The target is a bacterial dehydrogenase.

Target sequence: MNNIFRPPFSEEQAAVLDPINQYFAGHANDNAAHMRAAFLPTAHIESMREGVFTSWPLDVYCERFKGTPAADEAERERIVDWIDVQGSAACARITLVHGATTFTDYFVLLKTEAGWKIANKAFHGEPT

Starting binder: MMFLLVNFEGQRIYISRVVAKGHVFLLVENEGIFRVYVDGELVVETSDAEKFSELVEKIEELSK

Predicted complex (target, then binder):
């Protein structure tokens, strides 16, 4: 018997899904406009890879999206692992299964007058 | 309309949030059970995928 389902968060907290939805659409469509809708203009996308720190301002990050969805888009999976919301601040963990690489994203988010936005992304990639 | 996959208490939940006509709709699928919440209140629960699909279409139309 399954538990009686209740949404994992209030309807107000569910609004944090809005920028995450834009972020997923950005990857699915390889589309920078979705990324600009998801992130604050001041956001950075950051990682450590083989001991090298990389930090991209949003404008630089967006140059990666050319409007050409990946050939294997239909096989890709994107999962919101959890969201934690307190007032106007939130964090979230995302898993992206993008072919041979699985990414873990950690977001920090802020509720602005324009809605929730991703303030920073730190991520790690590893073989699927 | 795009549904997000969310893990919640070990369950895979597909959810979409739609704002239409001054109301917030949460459209949810979990383990073959479909639910519609309006402003946090459960108003529909069904295992009928066609019924749910019709509701999603109506709600999406209201959001335009």
């Amino acid at each position: 018997m399954n538990n009686i389902f209740r949404p994992p968060f209030s309807e107000e907290q569910a609004a944090v899904l809005d920028p995450i939805n834009q972020y997923f659409a950005g990857h699915a469509n390889d589309n920078a406009a979705h990324m600009r809708a998801a992130f604050l203009p001041t956001a950075h996308i950051e990682s450590m890879r083989e001991g090298v720190f990389t930090s991209w301002p949003l404008d630089v990050y967006c140059e990666r999206f050319k409007g050409t969805p990946a050939a294997d888009e239909a096989e890709r999976e994107r999962i919101v692992d959890w969201i934690d919301v307190q007032g106007s601040a939130a964090c979230a963990r995302i898993t992206l299964v993008h072919g041979a690489t699985t990414f873990t994203d950690y977001f920090v988010l802020l509720k602005t007058e324009a809605g929730w936005k991703i303030a920073n992304k730190a991520f790690h990639g590893e073989p699927t | 309309m795009m549904f997000l996959l969310v893990n919640f208490e070990g369950q895979r939940i597909y959810i979409s949030r739609v704002v239409a006509k001054g109301h917030v709709f949460l459209l949810v699928e979990n383990e073959g059970i479909f639910r519609v919440y309006v402003d946090g209140e459960l108003v529909v629960e069904t295992s009928d995928a066609e019924k749910f699909s019709e509701l999603v279409e109506k709600i999406e139309e209201l959001s335009k």

All structures and outcomes here were computed rather than measured, with each substitution's effect inferred from a predicted complex.

## Candidate 1: L4Y

L4Y, in the binder's first strand, made the modelled interaction much weaker. The leucine had rested against L17, N21 and F24 on a target helix, and with tyrosine the binder could not be placed reliably. A large ring with a polar tip probably fits this mostly hydrophobic patch poorly.

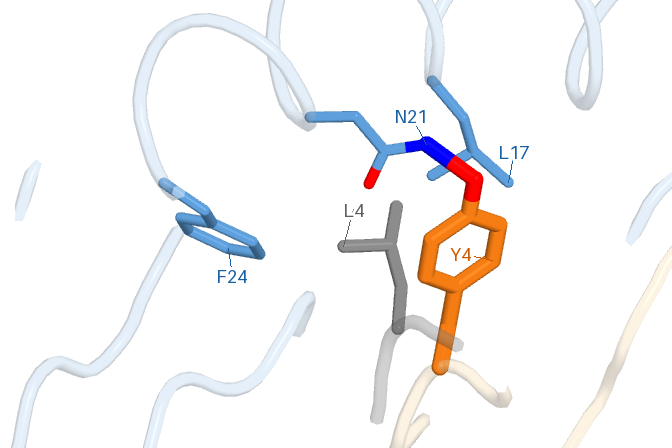
L4Y, with the old side chain in gray, the new one in orange and target residues L17, N21 and F24 in blue. Here and below, any dashes link polar atoms that lie close in one sampled model; the description keeps to bonds found in a majority of the models.

## Candidate 2: L4H

Predicted binding was reduced by L4H, though less severely than by tyrosine. Leucine's contacts with the target helix again gave way to an uncertain placement. Histidine is smaller than tyrosine, but its flat, polar ring may still be a poor substitute for a branched hydrocarbon.

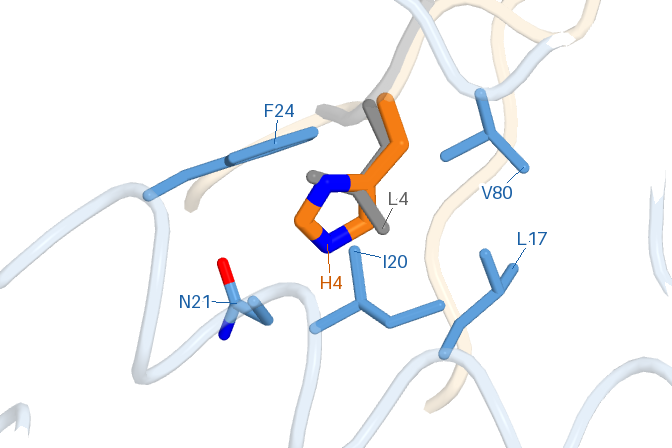
L4H beside target residues L17, I20, N21, F24 and V80.

## Candidate 3: L26Y

In the binder's third strand, L26Y sharply reduced predicted binding. Leucine had touched the target's A14, whereas the tyrosine variant had no dependable binding position. Alanine lets a partner come close to the helix backbone, which may leave too little room for tyrosine.

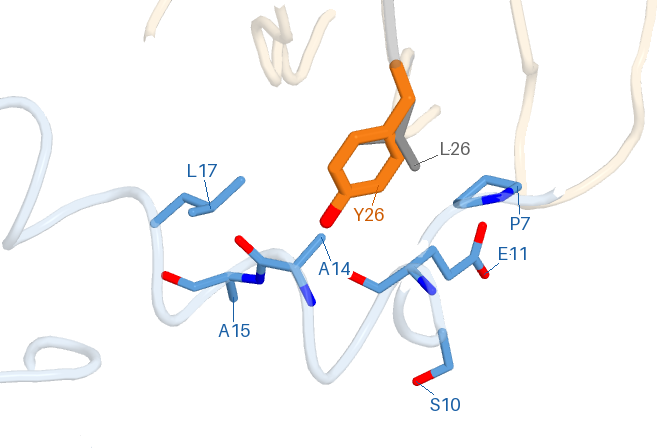
L26Y, laid onto the parent's pose, near target residues P7, E11, A14 and L17.

## Candidate 4: L26F

With L26F, the modelled interaction got weaker. Phenylalanine kept the contact with target A14 and also reached P7 and E11. Elsewhere, binder M2 gained target A25, while binder V28 lost target F5. The ring may have nudged the binder out of its preferred fit, a reminder that touching more residues need not help.

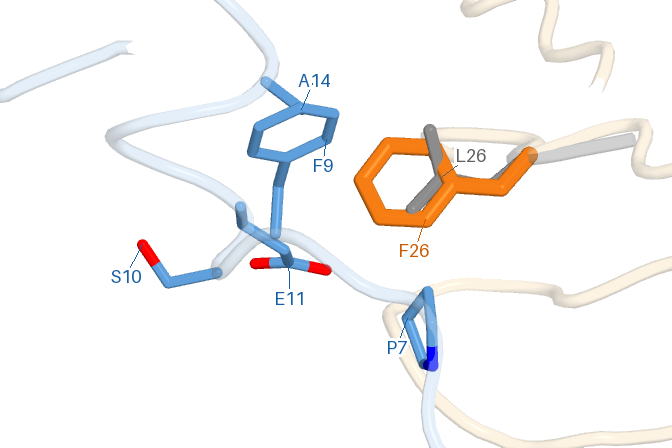
L26F among target residues P7, F9, E11 and A14.

## Candidate 5: V6S

V6S, in the first strand, weakened the modelled interaction considerably. Valine had lain against the target's V80, and serine left the arrangement of the complex in doubt. The binder's flanking L5 and N7 had both formed backbone hydrogen bonds with V80, so valine, which favors strands, plausibly supported that pairing as well as supplying hydrophobic contact.

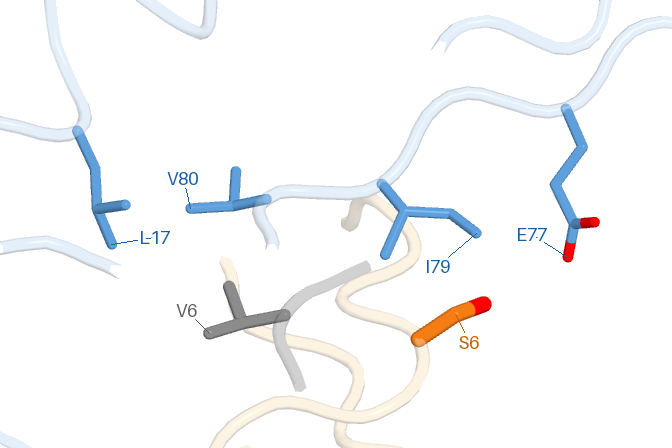
V6S, superimposed on the parent's pose, with target residues L17, E77, I79 and V80.

## Candidate 6: I13Y

Predicted binding improved greatly with I13Y, in the second strand. Isoleucine had contacted F5 in the target's N-terminal loop, and tyrosine settled against P8 instead. Binder M2 also gained target N21 and A25, and binder V6 gained target L17, although binder V28 lost target F5.

Aromatic rings often stack well on proline, which may explain the gain, together with a closer fit along the helix. This candidate became the parent.

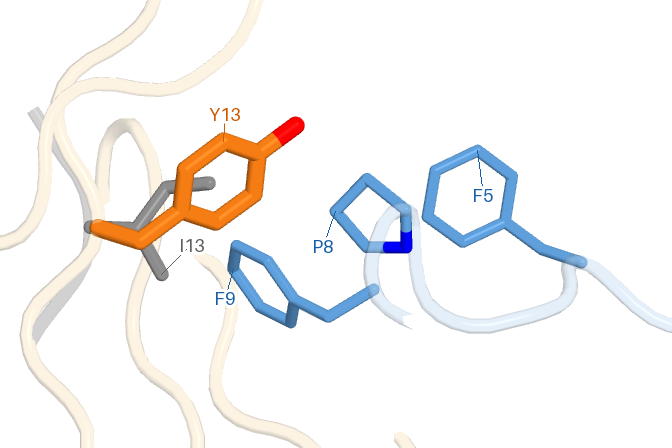
I13Y next to target residues F5, P8 and F9.

## Candidate 7: M2E

M2E, in the loop at the binder's N-terminus, left predicted binding essentially unchanged. Methionine had spanned the target's N21, F24 and A25, while glutamate only grazed N21. Those contacts apparently contributed little, perhaps because a chain end is mobile. The parent kept methionine.

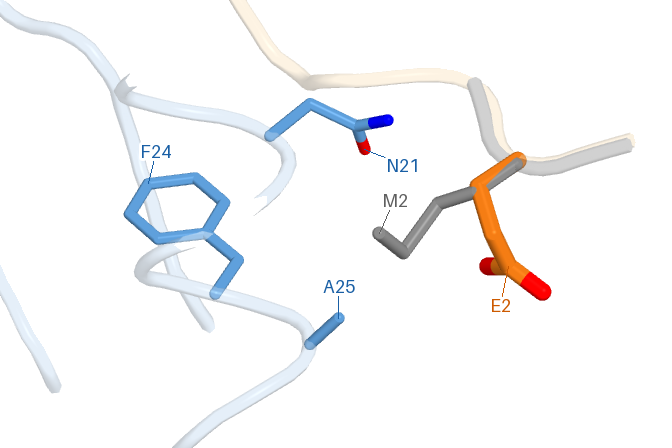
M2E alongside target residues N21, F24 and A25.

## Candidate 8: F8Y

Adding a hydroxyl to the first strand through F8Y reduced predicted binding. Like phenylalanine, tyrosine touched the target's P8 and F9, and it added a hydrogen bond to the P8 backbone. However, binder V6 traded target L17 for F9, and binder N7 lost target D81. The new bond may not have repaid those shifts and the cost of stripping water from the hydroxyl.

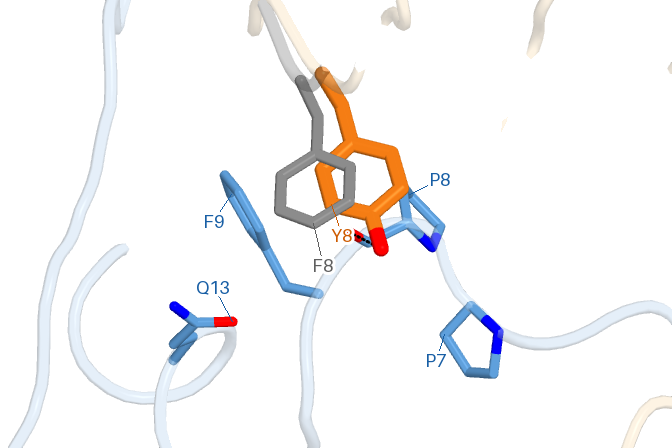
F8Y with target residues P7, P8, F9 and Q13.

## Candidate 9: R17H

The modelled interaction became far weaker with R17H, in the second strand. Arginine had stretched across the target's A14 and A15 to form a salt bridge with D18. Histidine still touched both alanines but offered D18 only a hydrogen bond. Among other shifts, binder V6 and N7 lost target L17 and D81, respectively. Histidine is shorter and mostly neutral, and both differences may have mattered.

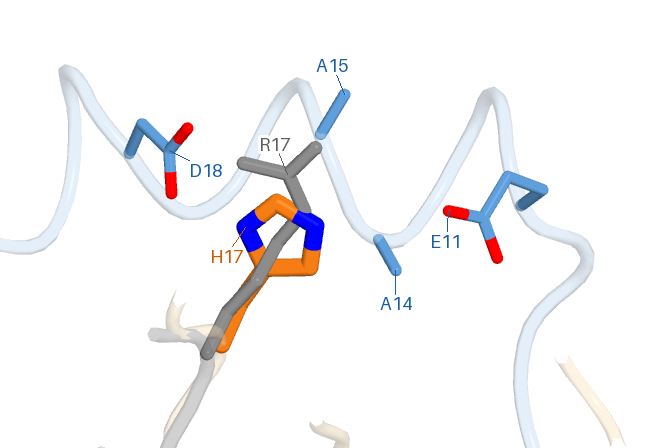
R17H facing target residues E11, A14, A15 and D18.

## Candidate 10: Y13W

Y13W made no appreciable difference to predicted binding. Tryptophan preserved the contact with target P8 and added F5, while binder N7 lost target D81. An aromatic face against the proline seems to be the useful feature, with no clear reward for a larger one. Tyrosine stayed in the parent.

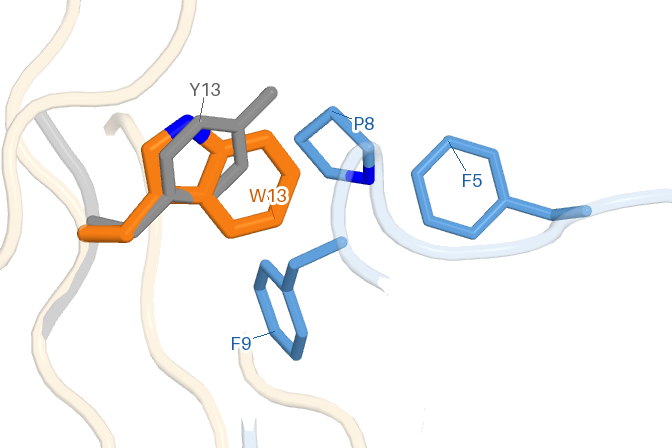
Y13W near target residues F5, P8 and F9.

## Candidate 11: R17K

R17K greatly reduced predicted binding. Lysine retained the salt bridge to target D18 and the contact with A14, but lacked arginine's close packing against A15 and D18. Binder V6 and I15 both lost target L17, and binder N7 lost target D81. Charge alone thus appears insufficient, and arginine's broad, flat end probably helps seat the binder on the helix.

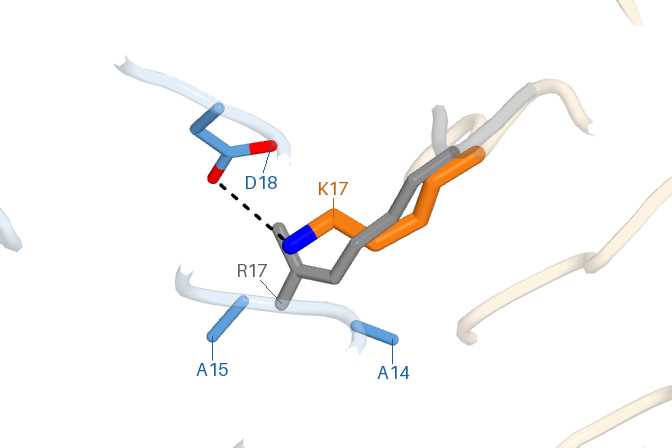
R17K opposite target residues A14, A15 and D18.

## Candidate 12: R17N

R17N left the modelled interaction much weaker than the parent's. Asparagine touched target A14 and hydrogen-bonded to its backbone and to D18, but the salt bridge and the A15 contact were gone. Binder D39 also came close to the like-charged target E11. Hydrogen bonds from a short side chain apparently could not replace arginine's combination of reach, shape and charge.

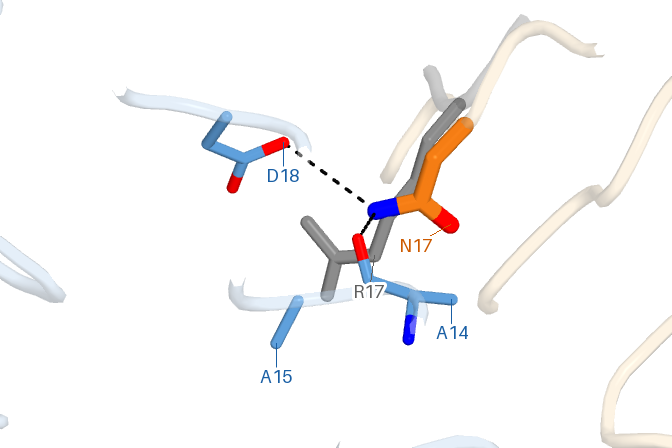
R17N with target residues A14, A15 and D18.

## Candidate 13: L4K

Back in the first strand, L4K caused a steep drop in predicted binding. Where leucine had nestled against the target's L17, N21 and F24, lysine yielded no trustworthy complex. Burying a charge there is likely to be costly, consistent with the poor showing of the polar rings at this position.

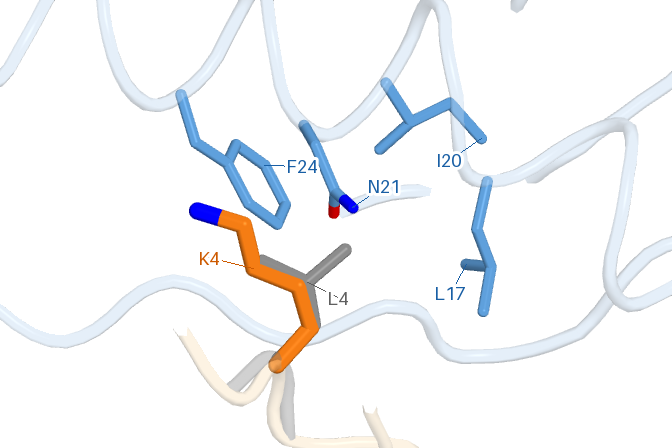
L4K beside target residues L17, I20, N21 and F24.

## Candidate 14: Y37F

Y37F, in the fourth strand, made the modelled interaction stronger. In the parent, tyrosine touched the target's R6 and P7. Phenylalanine lay against F5 and P7, and binder E9 picked up a contact with target P8. Removing the hydroxyl may have let the ring settle among more hydrophobic neighbors. Y37F was carried forward with I13Y.

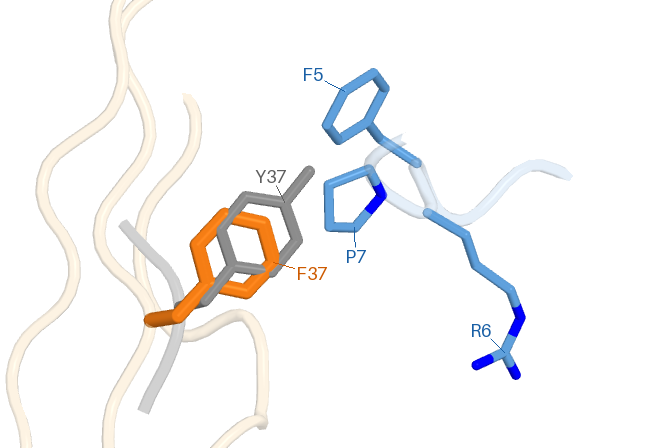
Y37F next to target residues F5, R6 and P7.

## Candidate 15: L5M

Predicted binding stayed about the same with L5M, in the first strand. Methionine reproduced leucine's contact with target I79 and its backbone hydrogen bond to V80, as one might expect from a similarly sized hydrophobic residue. The substitution was not kept.

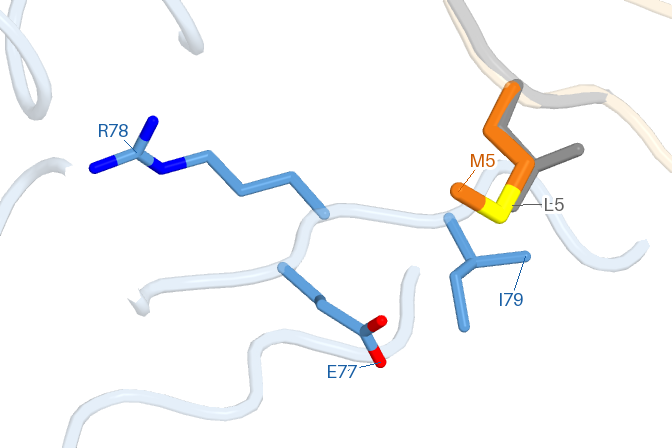
L5M alongside target residues E77, R78 and I79.

## Candidate 16: L26E

With L26E, the modelled interaction weakened drastically. The parent's leucine sat against the target's F9 and A14, but the glutamate variant could not be positioned with any certainty. A carboxylate is presumably unwelcome on this nonpolar surface. Taken with the aromatic variants, this suggests that both shape and hydrophobicity matter here.

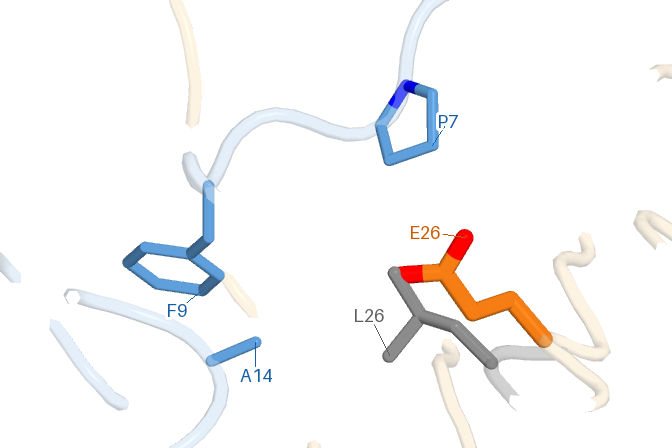
L26E among target residues P7, F9 and A14.

## Candidate 17: L5P

L5P improved predicted binding. Proline gave up leucine's contact with target I79 but kept the backbone hydrogen bond to V80, and binder R12 now touched I79. Proline often disrupts strands because it lacks an amide hydrogen, yet its carbonyl can still accept a bond. It may have held the backbone in a suitable shape, although the contacts alone do not explain the gain. The substitution was kept.

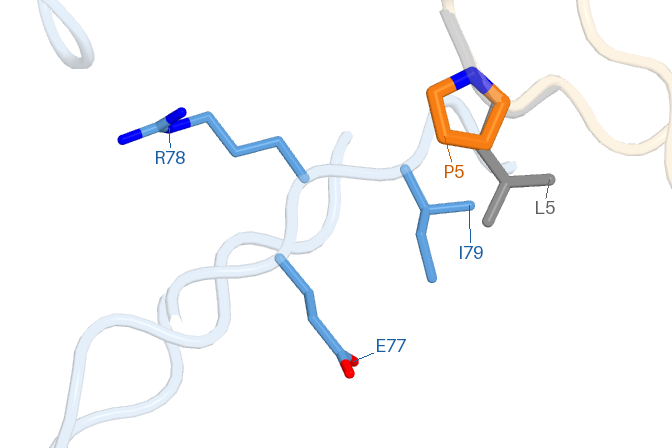
L5P near target residues E77, R78 and I79.

## What this target wants from a binder

The best design in the series carried L5P/I13Y/Y37F. Its predicted binding was much stronger than the starting binder's, and its interface was modelled with confidence.

Final binder: MMFLPVNFEGQRYYISRVVAKGHVFLLVENEGIFRVFVDGELVVETSDAEKFSELVEKIEELSK

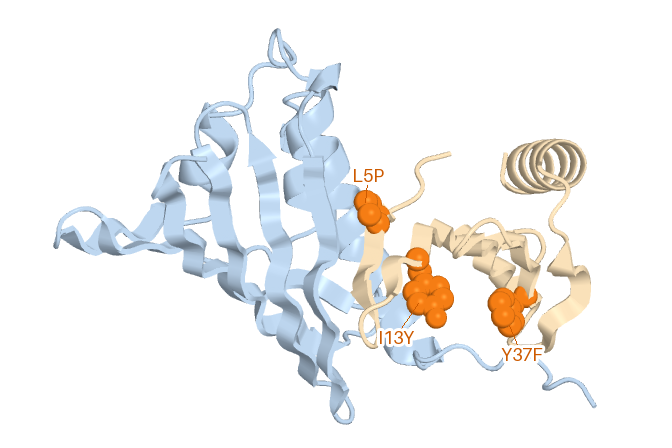
The final complex, with the target in pale blue, the binder in pale orange and the L5P/I13Y/Y37F side chains as orange spheres.

Along the target's helix, the predictions favor aliphatic side chains: binder L4 against target L17, I20, N21 and F24, and binder L26 against target A14 and the nearby loop residue F9. The rings and charges tried at these positions all reduced predicted binding. Binder position 17 favors arginine, which both covers target A14 and A15 and pairs with D18. Even lysine fell far short.

At the target's strand, the predictions favor backbone pairing between binder positions 5 and 7 and target V80, with hydrophobic valine rather than serine between them. Proline was preferred to leucine or methionine at position 5.

Against the target's N-terminal loop, they favor aromatic rings: tyrosine or tryptophan at binder position 13, and phenylalanine rather than tyrosine at 8 and 37. Binder position 2 appears to matter little. Overall, the predictions argue against adding bulk or polarity to the aliphatic positions, and against counting on an extra contact or hydrogen bond to help when it disturbs the surrounding fit.